# A minibinder against a Myxococcota oxidoreductase

A histidine in a loop of the target stood out at this site, its ring able both to pack against side chains and to form hydrogen bonds. Nearby lay a largely nonpolar surface of leucine, alanine and proline. The target was a Myxococcota oxidoreductase probably involved in sulfite reduction, or possibly one domain of it.

Target sequence: MANPSTPEAPELHPGARRIIRVGAAGKPEIVIDHWQRLVDGDPFPSLNALPVLVSLERAEQERPALEHRLGTWGIWLAGDADPEQVAARVLDRALVAIAVTKFTDGRHYSLARLLRERYGFRGELRAFGDVLPDQLSYMRRCGYTSFELARGKSLETGLRCLDAFSVSYQGNTEDPRPLYRRRG

Starting binder, a helical design of 91 residues: GEDLLAILAYLLTHGFDDEEFEKIFMEENEDTPDEEIVEELKRILKKVEEFLKKNPGSEDAPEYKKLIRMAKKLLKKYERRARRRRRRRRR

Computed backbone of the complex, before any changes:
Amino acid sequence: MANPSTPEAPELHPGARRIIRVGAAGKPEIVIDHWQRLVDGDPFPSLNALPVLVSLERAEQERPALEHRLGTWGIWLAGDADPEQVAARVLDRALVAIAVTKFTDGRHYSLARLLRERYGFRGELRAFGDVLPDQLSYMRRCGYTSFELARGKSLETGLRCLDAFSVSYQGNTEDPRPLYRRRG
Amino acid sequence: GEDLLAILAYLLTHGFDDEEFEKIFMEENEDTPDEEIVEELKRILKKVEEFLKKNPGSEDAPEYKKLIRMAKKLLKKYERRARRRRRRRRR
């Protein structure tokens, strides 16, 4: 049973955000999110060892301040950002997050896929906003490796959705079709 | 490197006492080899100490001193555990 004598830990309740992250071994896990995502205008946290996530525009406007922080920093992008215009400006970040404004707007899938495949982004690629559990498997295929679910959505359900395809392992290959057929 | 500093900073801002701080840190890193944690903590200590040397008047100096104290306590714990595990493996 839970021991009430321990202090109530904010990372377990208020102020703590948990996300799903796919680790290097490919196993999805529920983890505590230590990143502080800032809306434009939010002050940086007073402790500059905390990792912050800022918009691309703010990152460029305040780069000296970000580079002087002890902690690392990352960039978040609108889901409709133009990959050709943003890729070179984010490739060196440990974390790039992409906002999913509406689940019916698929432009973020293309942005993620292009960042990963065309432009070679190798860091953590995060989805946030209108992120629903049943989308996670496809988001992972597009190159996302961590997920902030929409308010009210179950992380356990999301984890199960990511695991649902494991049974197809043995009878499935990446894509059995020849490359030229993908065009036709 | 950056993951452990982020965890330390996170724990620092949440008001845990030393024992709880250490417990949570070790739970978050239970799957990481002890030797790797030792090397990362040494790197973090050097980085934070150099930062304080360059920024002696920082308003956050007390918080960084606490971070250093906690990282040193963790480093000693992991160093002792890593030595005991090496001895058991040789047996």

All structures and binding effects here were model predictions, and experiments might show otherwise. Each candidate carried swaps in the binder and was compared with the current lead, the best design up to that point.

## Helix contacts from H34 to L70

The first candidate combined H to N at position 14, in helix 1, with V to P at position 48, in helix 3. It scored far below the starting design. Binder H14 had rested on target P10, and binder V48 on target L70, but the model could not place the variant with confidence. Proline lacks the backbone NH that a helix needs, making it the likelier cause, although the swaps were not separated.

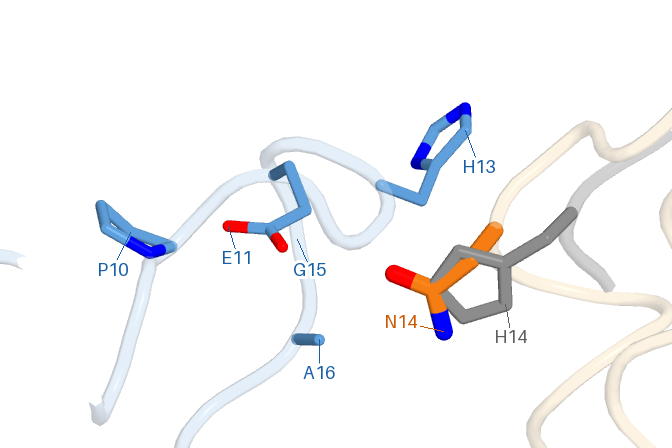
H to N at position 14 is shown near target P10, H13 and G15, with the old side chain gray, the new one orange and target residues blue. Here and below, any dashes link polar atoms that lie close in one sampled model; the discussion ignores those that don't recur across predictions.

With Y to L at position 10, in helix 1, and F to V at position 51, in helix 3, predicted affinity fell. The tyrosine had lain against target I32 and H34, whereas leucine kept only H34. The short valine lost the phenylalanine's contact with target L70. The binder shifted, making new contacts through helix 1 while its Y64 left target L47. Thinner nonpolar packing may explain the drop, but neither swap could be blamed individually.

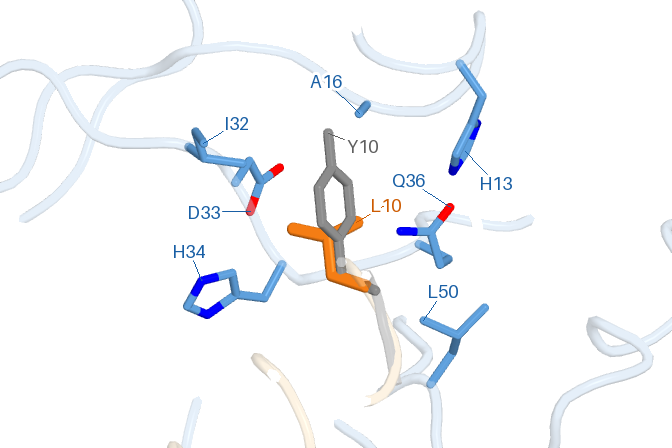
Y to L at position 10 is shown with target I32, H34 and L50.

H to Y at position 14, made alone, scored level with the current lead. The new ring met target H13 instead of P10, the pose moved, and binder Y64 lost a hydrogen bond to target N48. Position 14 apparently had room for another aromatic residue, with no net benefit.

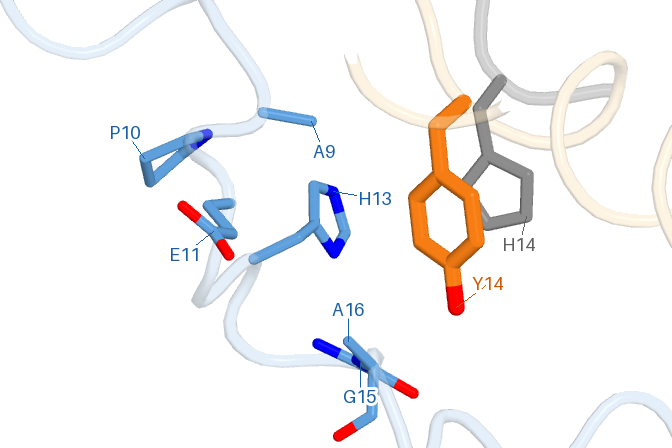
H to Y at position 14 is shown with target P10, E11 and H13.

A candidate with L to K at position 5, in helix 1, was far less likely to bind, by the model. The leucine had nestled against target A49 and L70, and with lysine no reliable binding pose emerged. These nonpolar neighbors offered little to compensate a charged amine for leaving water, which probably contributed.

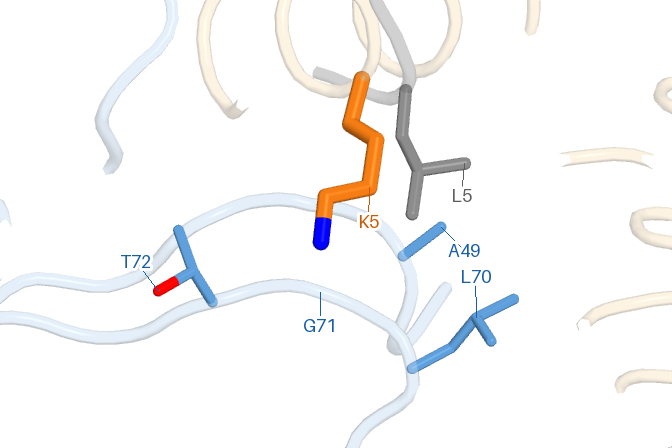
L to K at position 5 is laid onto the earlier design's pose beside target A49, L70 and T72.

Pairing E to A at position 28, in helix 2, with Y to R at position 64, in helix 4, gave a design far inferior by the score. Binder E28 had hydrogen-bonded to target H34. Binder Y64 had packed against target L47 and L70 while hydrogen-bonding to N48, including its backbone. The variant's placement was uncertain. Alanine cannot make the glutamate's bond, and arginine is a poor substitute for a ring between leucines, so both swaps could have hurt.

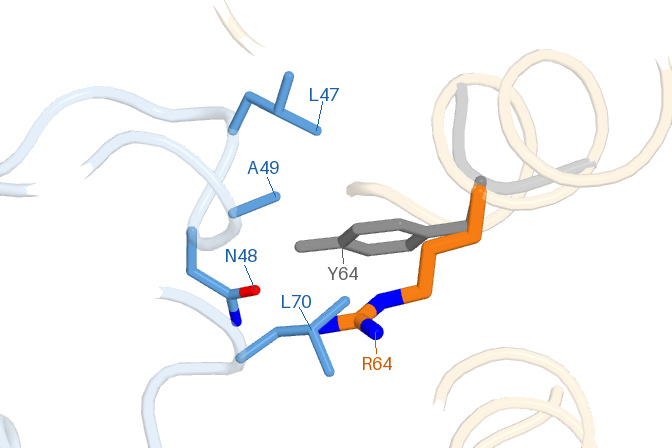
Y to R at position 64 is laid onto the earlier design's pose among target L47, N48, A49 and L70.

After Y to E at position 10, the binder was predicted to bind more weakly. Glutamate gave up the tyrosine's contact with target I32, but touched H13 and H34 and hydrogen-bonded to H34. In the shifted pose, binder L11 and H14 also reached target H13, and binder E28 reached target I32. These added contacts did not explain the decline, though partly burying a carboxylate may have carried a cost.

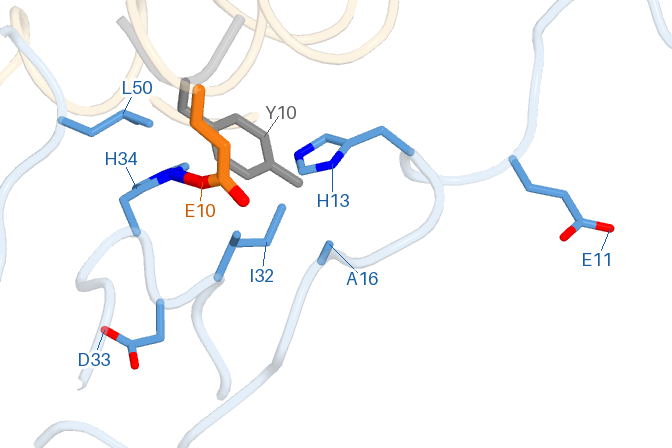
Y to E at position 10 is shown with target H13, I32 and H34.

The candidate carrying L to I at position 5 scored below the current lead. Leucine's packing on target A49 and L70 gave way to a complex that the model could not settle. Isoleucine is similarly nonpolar but branches closer to the backbone. Taken with the lysine result, this suggested that the spot needed leucine's shape as well as its hydrophobicity.

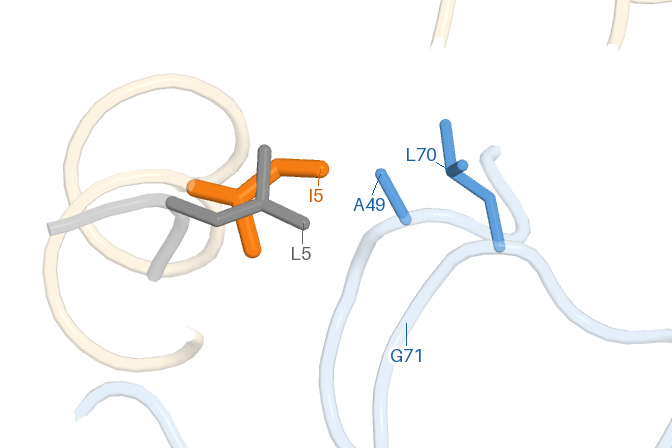
L to I at position 5 is shown with target A49, L70 and G71.

## The S46 loop and the H34 region

Predicted affinity rose with D to N at position 60, in a binder loop. The aspartate had only grazed target S46, L47 and N48. Asparagine hydrogen-bonded to the backbone of S46 and packed against L47, and the pose adjusted so that binder E28 met target I32. A neutral amide can donate a hydrogen bond and is easier to bury than a carboxylate, which plausibly suited this loop. This candidate became the current lead.

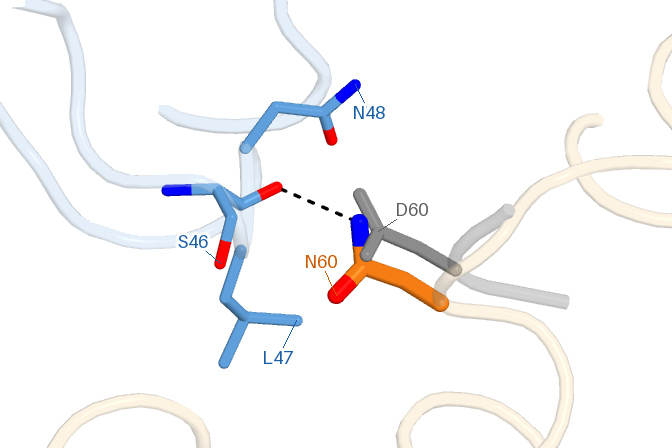
D to N at position 60 is shown with target S46, L47 and N48.

With I to F at position 7, in helix 1, the design was predicted to bind far more weakly. Phenylalanine leaned on target H34 as isoleucine had, but the hydrogen bond from binder E28 to that histidine disappeared. The bulkier ring may have disturbed the arrangement around H34, though the lost bond alone might not account for so large a drop.

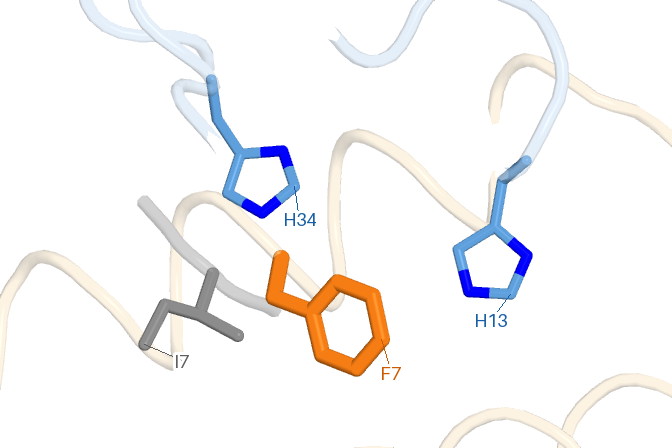
I to F at position 7 is shown with target H13 and H34.

The next candidate joined Y to G at position 10 with D to N at position 31, in a binder loop. It was superior by the score. The tyrosine had by then been touching target L12, I32 and H34, while glycine only brushed H34 and L50. Binder D31 had sat near the like charge of target E29, and the neutral asparagine made no lasting contact.

The binder resettled, bringing its L11 onto target H34 and its E59 into a hydrogen bond with target S46. Binder N60 traded its bond to the S46 backbone for one to the side chain, and binder E28 left target I32. Relief of charge repulsion, room freed by glycine, or both could explain the gain. Both swaps were carried forward in the new current lead.

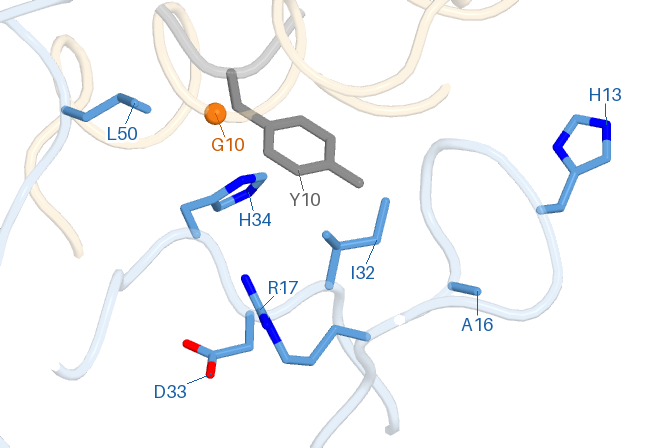
Y to G at position 10 is shown with target I32, H34 and L50.

## The binder's N-terminus

E to D at position 2, in the loop before helix 1, left predicted affinity essentially unchanged. In the current lead, binder E2 formed a salt bridge with target R21, whereas the shorter aspartate found no stable partner. The bridge seemed to add little, as is common for charge pairs exposed to water. Glutamate stayed.

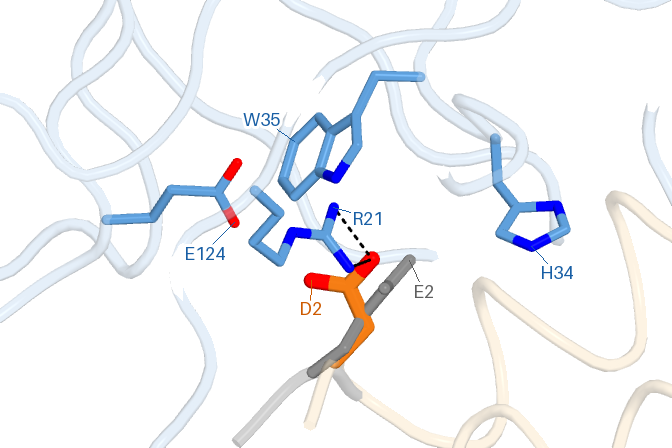
E to D at position 2 is shown with target R21, H34 and W35.

G to S at position 1, the tip of the same loop, scored on a par with the current lead. Neither residue made sustained contact with the target, so the added hydroxyl presumably had nothing to engage. Glycine was retained.

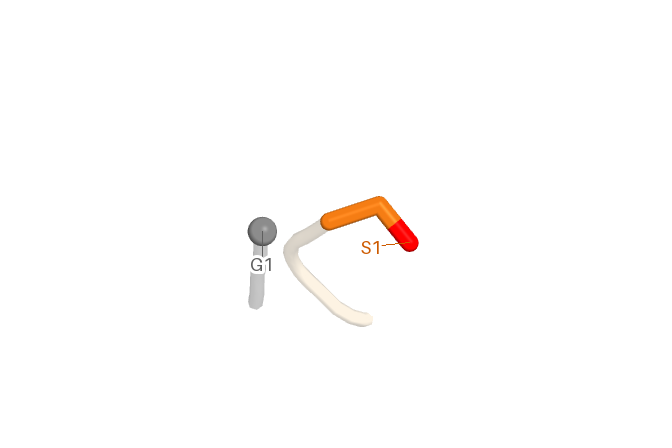
G to S at position 1 is shown, with no target residue close enough to be drawn.

## Helix positions near H34, L50 and L70

On its own, E to A at position 28 made the design less likely to bind, by the model. The hydrogen bond to target H34 vanished, alanine made no replacement contact, and binder E59 also lost its bond to target S46. This supported a real role for the glutamate in the modelled interface. The drop was smaller than when position 64 had also changed, hinting that Y64 mattered too, although the leads differed.

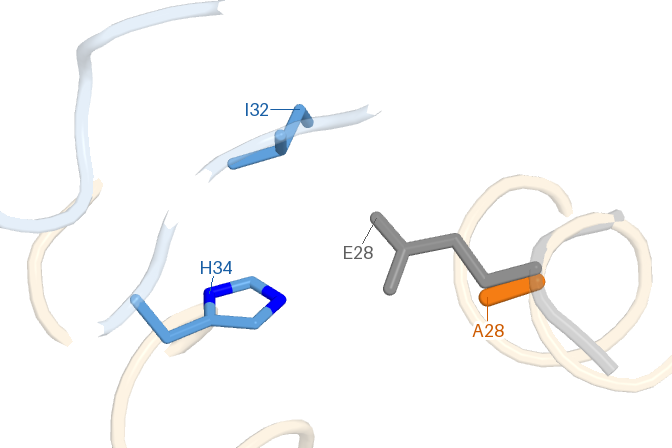
E to A at position 28 is shown with target I32 and H34.

A candidate with T to V at position 13, in helix 1, and V to T at position 48 was inferior by the score. Valine sat against target L50 just as threonine had. Binder V48 no longer touched the target steadily in the current lead, while T48 packed on target L70. Both swaps preserved side-chain size and changed polarity, and the contacts gave no clear reason for the loss.

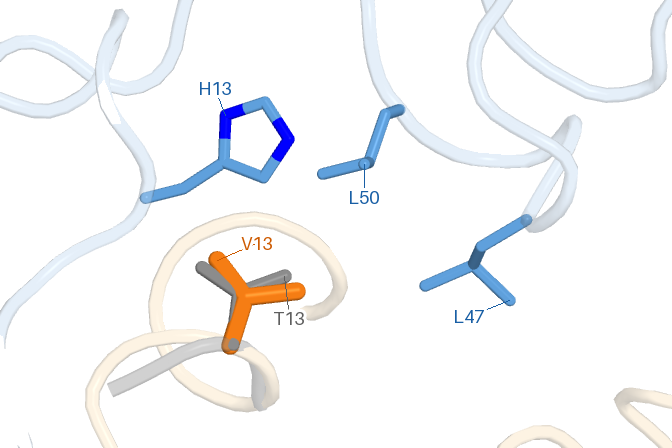
T to V at position 13 is shown with target H13, L47 and L50.

Predicted affinity also fell for V to T at position 48 alone. Threonine only skimmed target L70, where valine had made no steady contact. This swap could therefore account for the preceding decline, leaving the effect at position 13 unresolved. A hydroxyl may have been unwelcome in nonpolar surroundings or may have unsettled the binder's own packing.

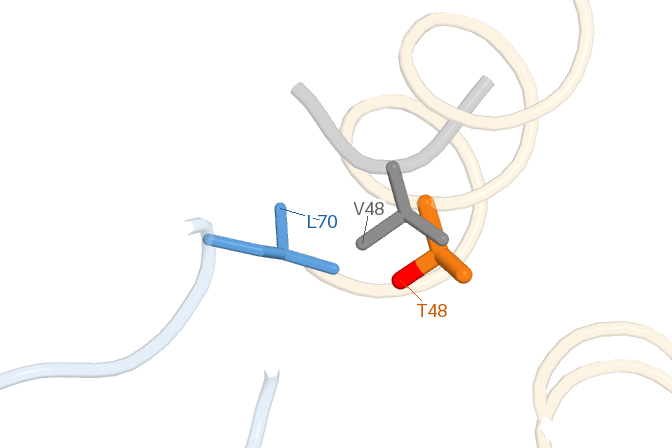
V to T at position 48 is shown beside target L70.

## The interface as a whole

The best design carried D to N at position 60, Y to G at position 10 and D to N at position 31. It scored far above the starting design, and its interface was predicted with confidence.

Final sequence: GEDLLAILAGLLTHGFDDEEFEKIFMEENENTPDEEIVEELKRILKKVEEFLKKNPGSENAPEYKKLIRMAKKLLKKYERRARRRRRRRRR

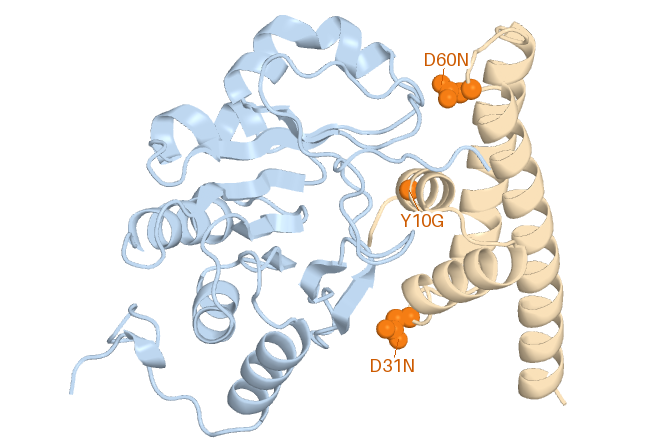
The whole final complex is shown with the target pale blue, the binder pale orange and the side chains that differ from the start as orange spheres.

The predictions favored nonpolar packing across target L47, A49, L50, P51 and L70. Binder L5 was particularly sensitive, with both lysine and isoleucine scoring lower. Binder A6, A9, T13, F51 and Y64 also covered this surface, and Y64 added hydrogen bonds to target N48. At position 48, valine was preferred to threonine, and proline was suspect.

Around target H34, the model favored isoleucine over a bulky ring at binder position 7 and a hydrogen-bonding glutamate at 28. At position 10, glutamate scored below tyrosine, and glycine was supported only together with neutral N31 near target E29. Beside target S46 and L47, the predictions preferred a neutral amide to an acid at binder position 60. Binder positions 1, 2 and 14 tolerated the single swaps tried. The changes to avoid, on these predictions, were those that put charge against nonpolar residues, crowded target H34 or removed its hydrogen-bond partner.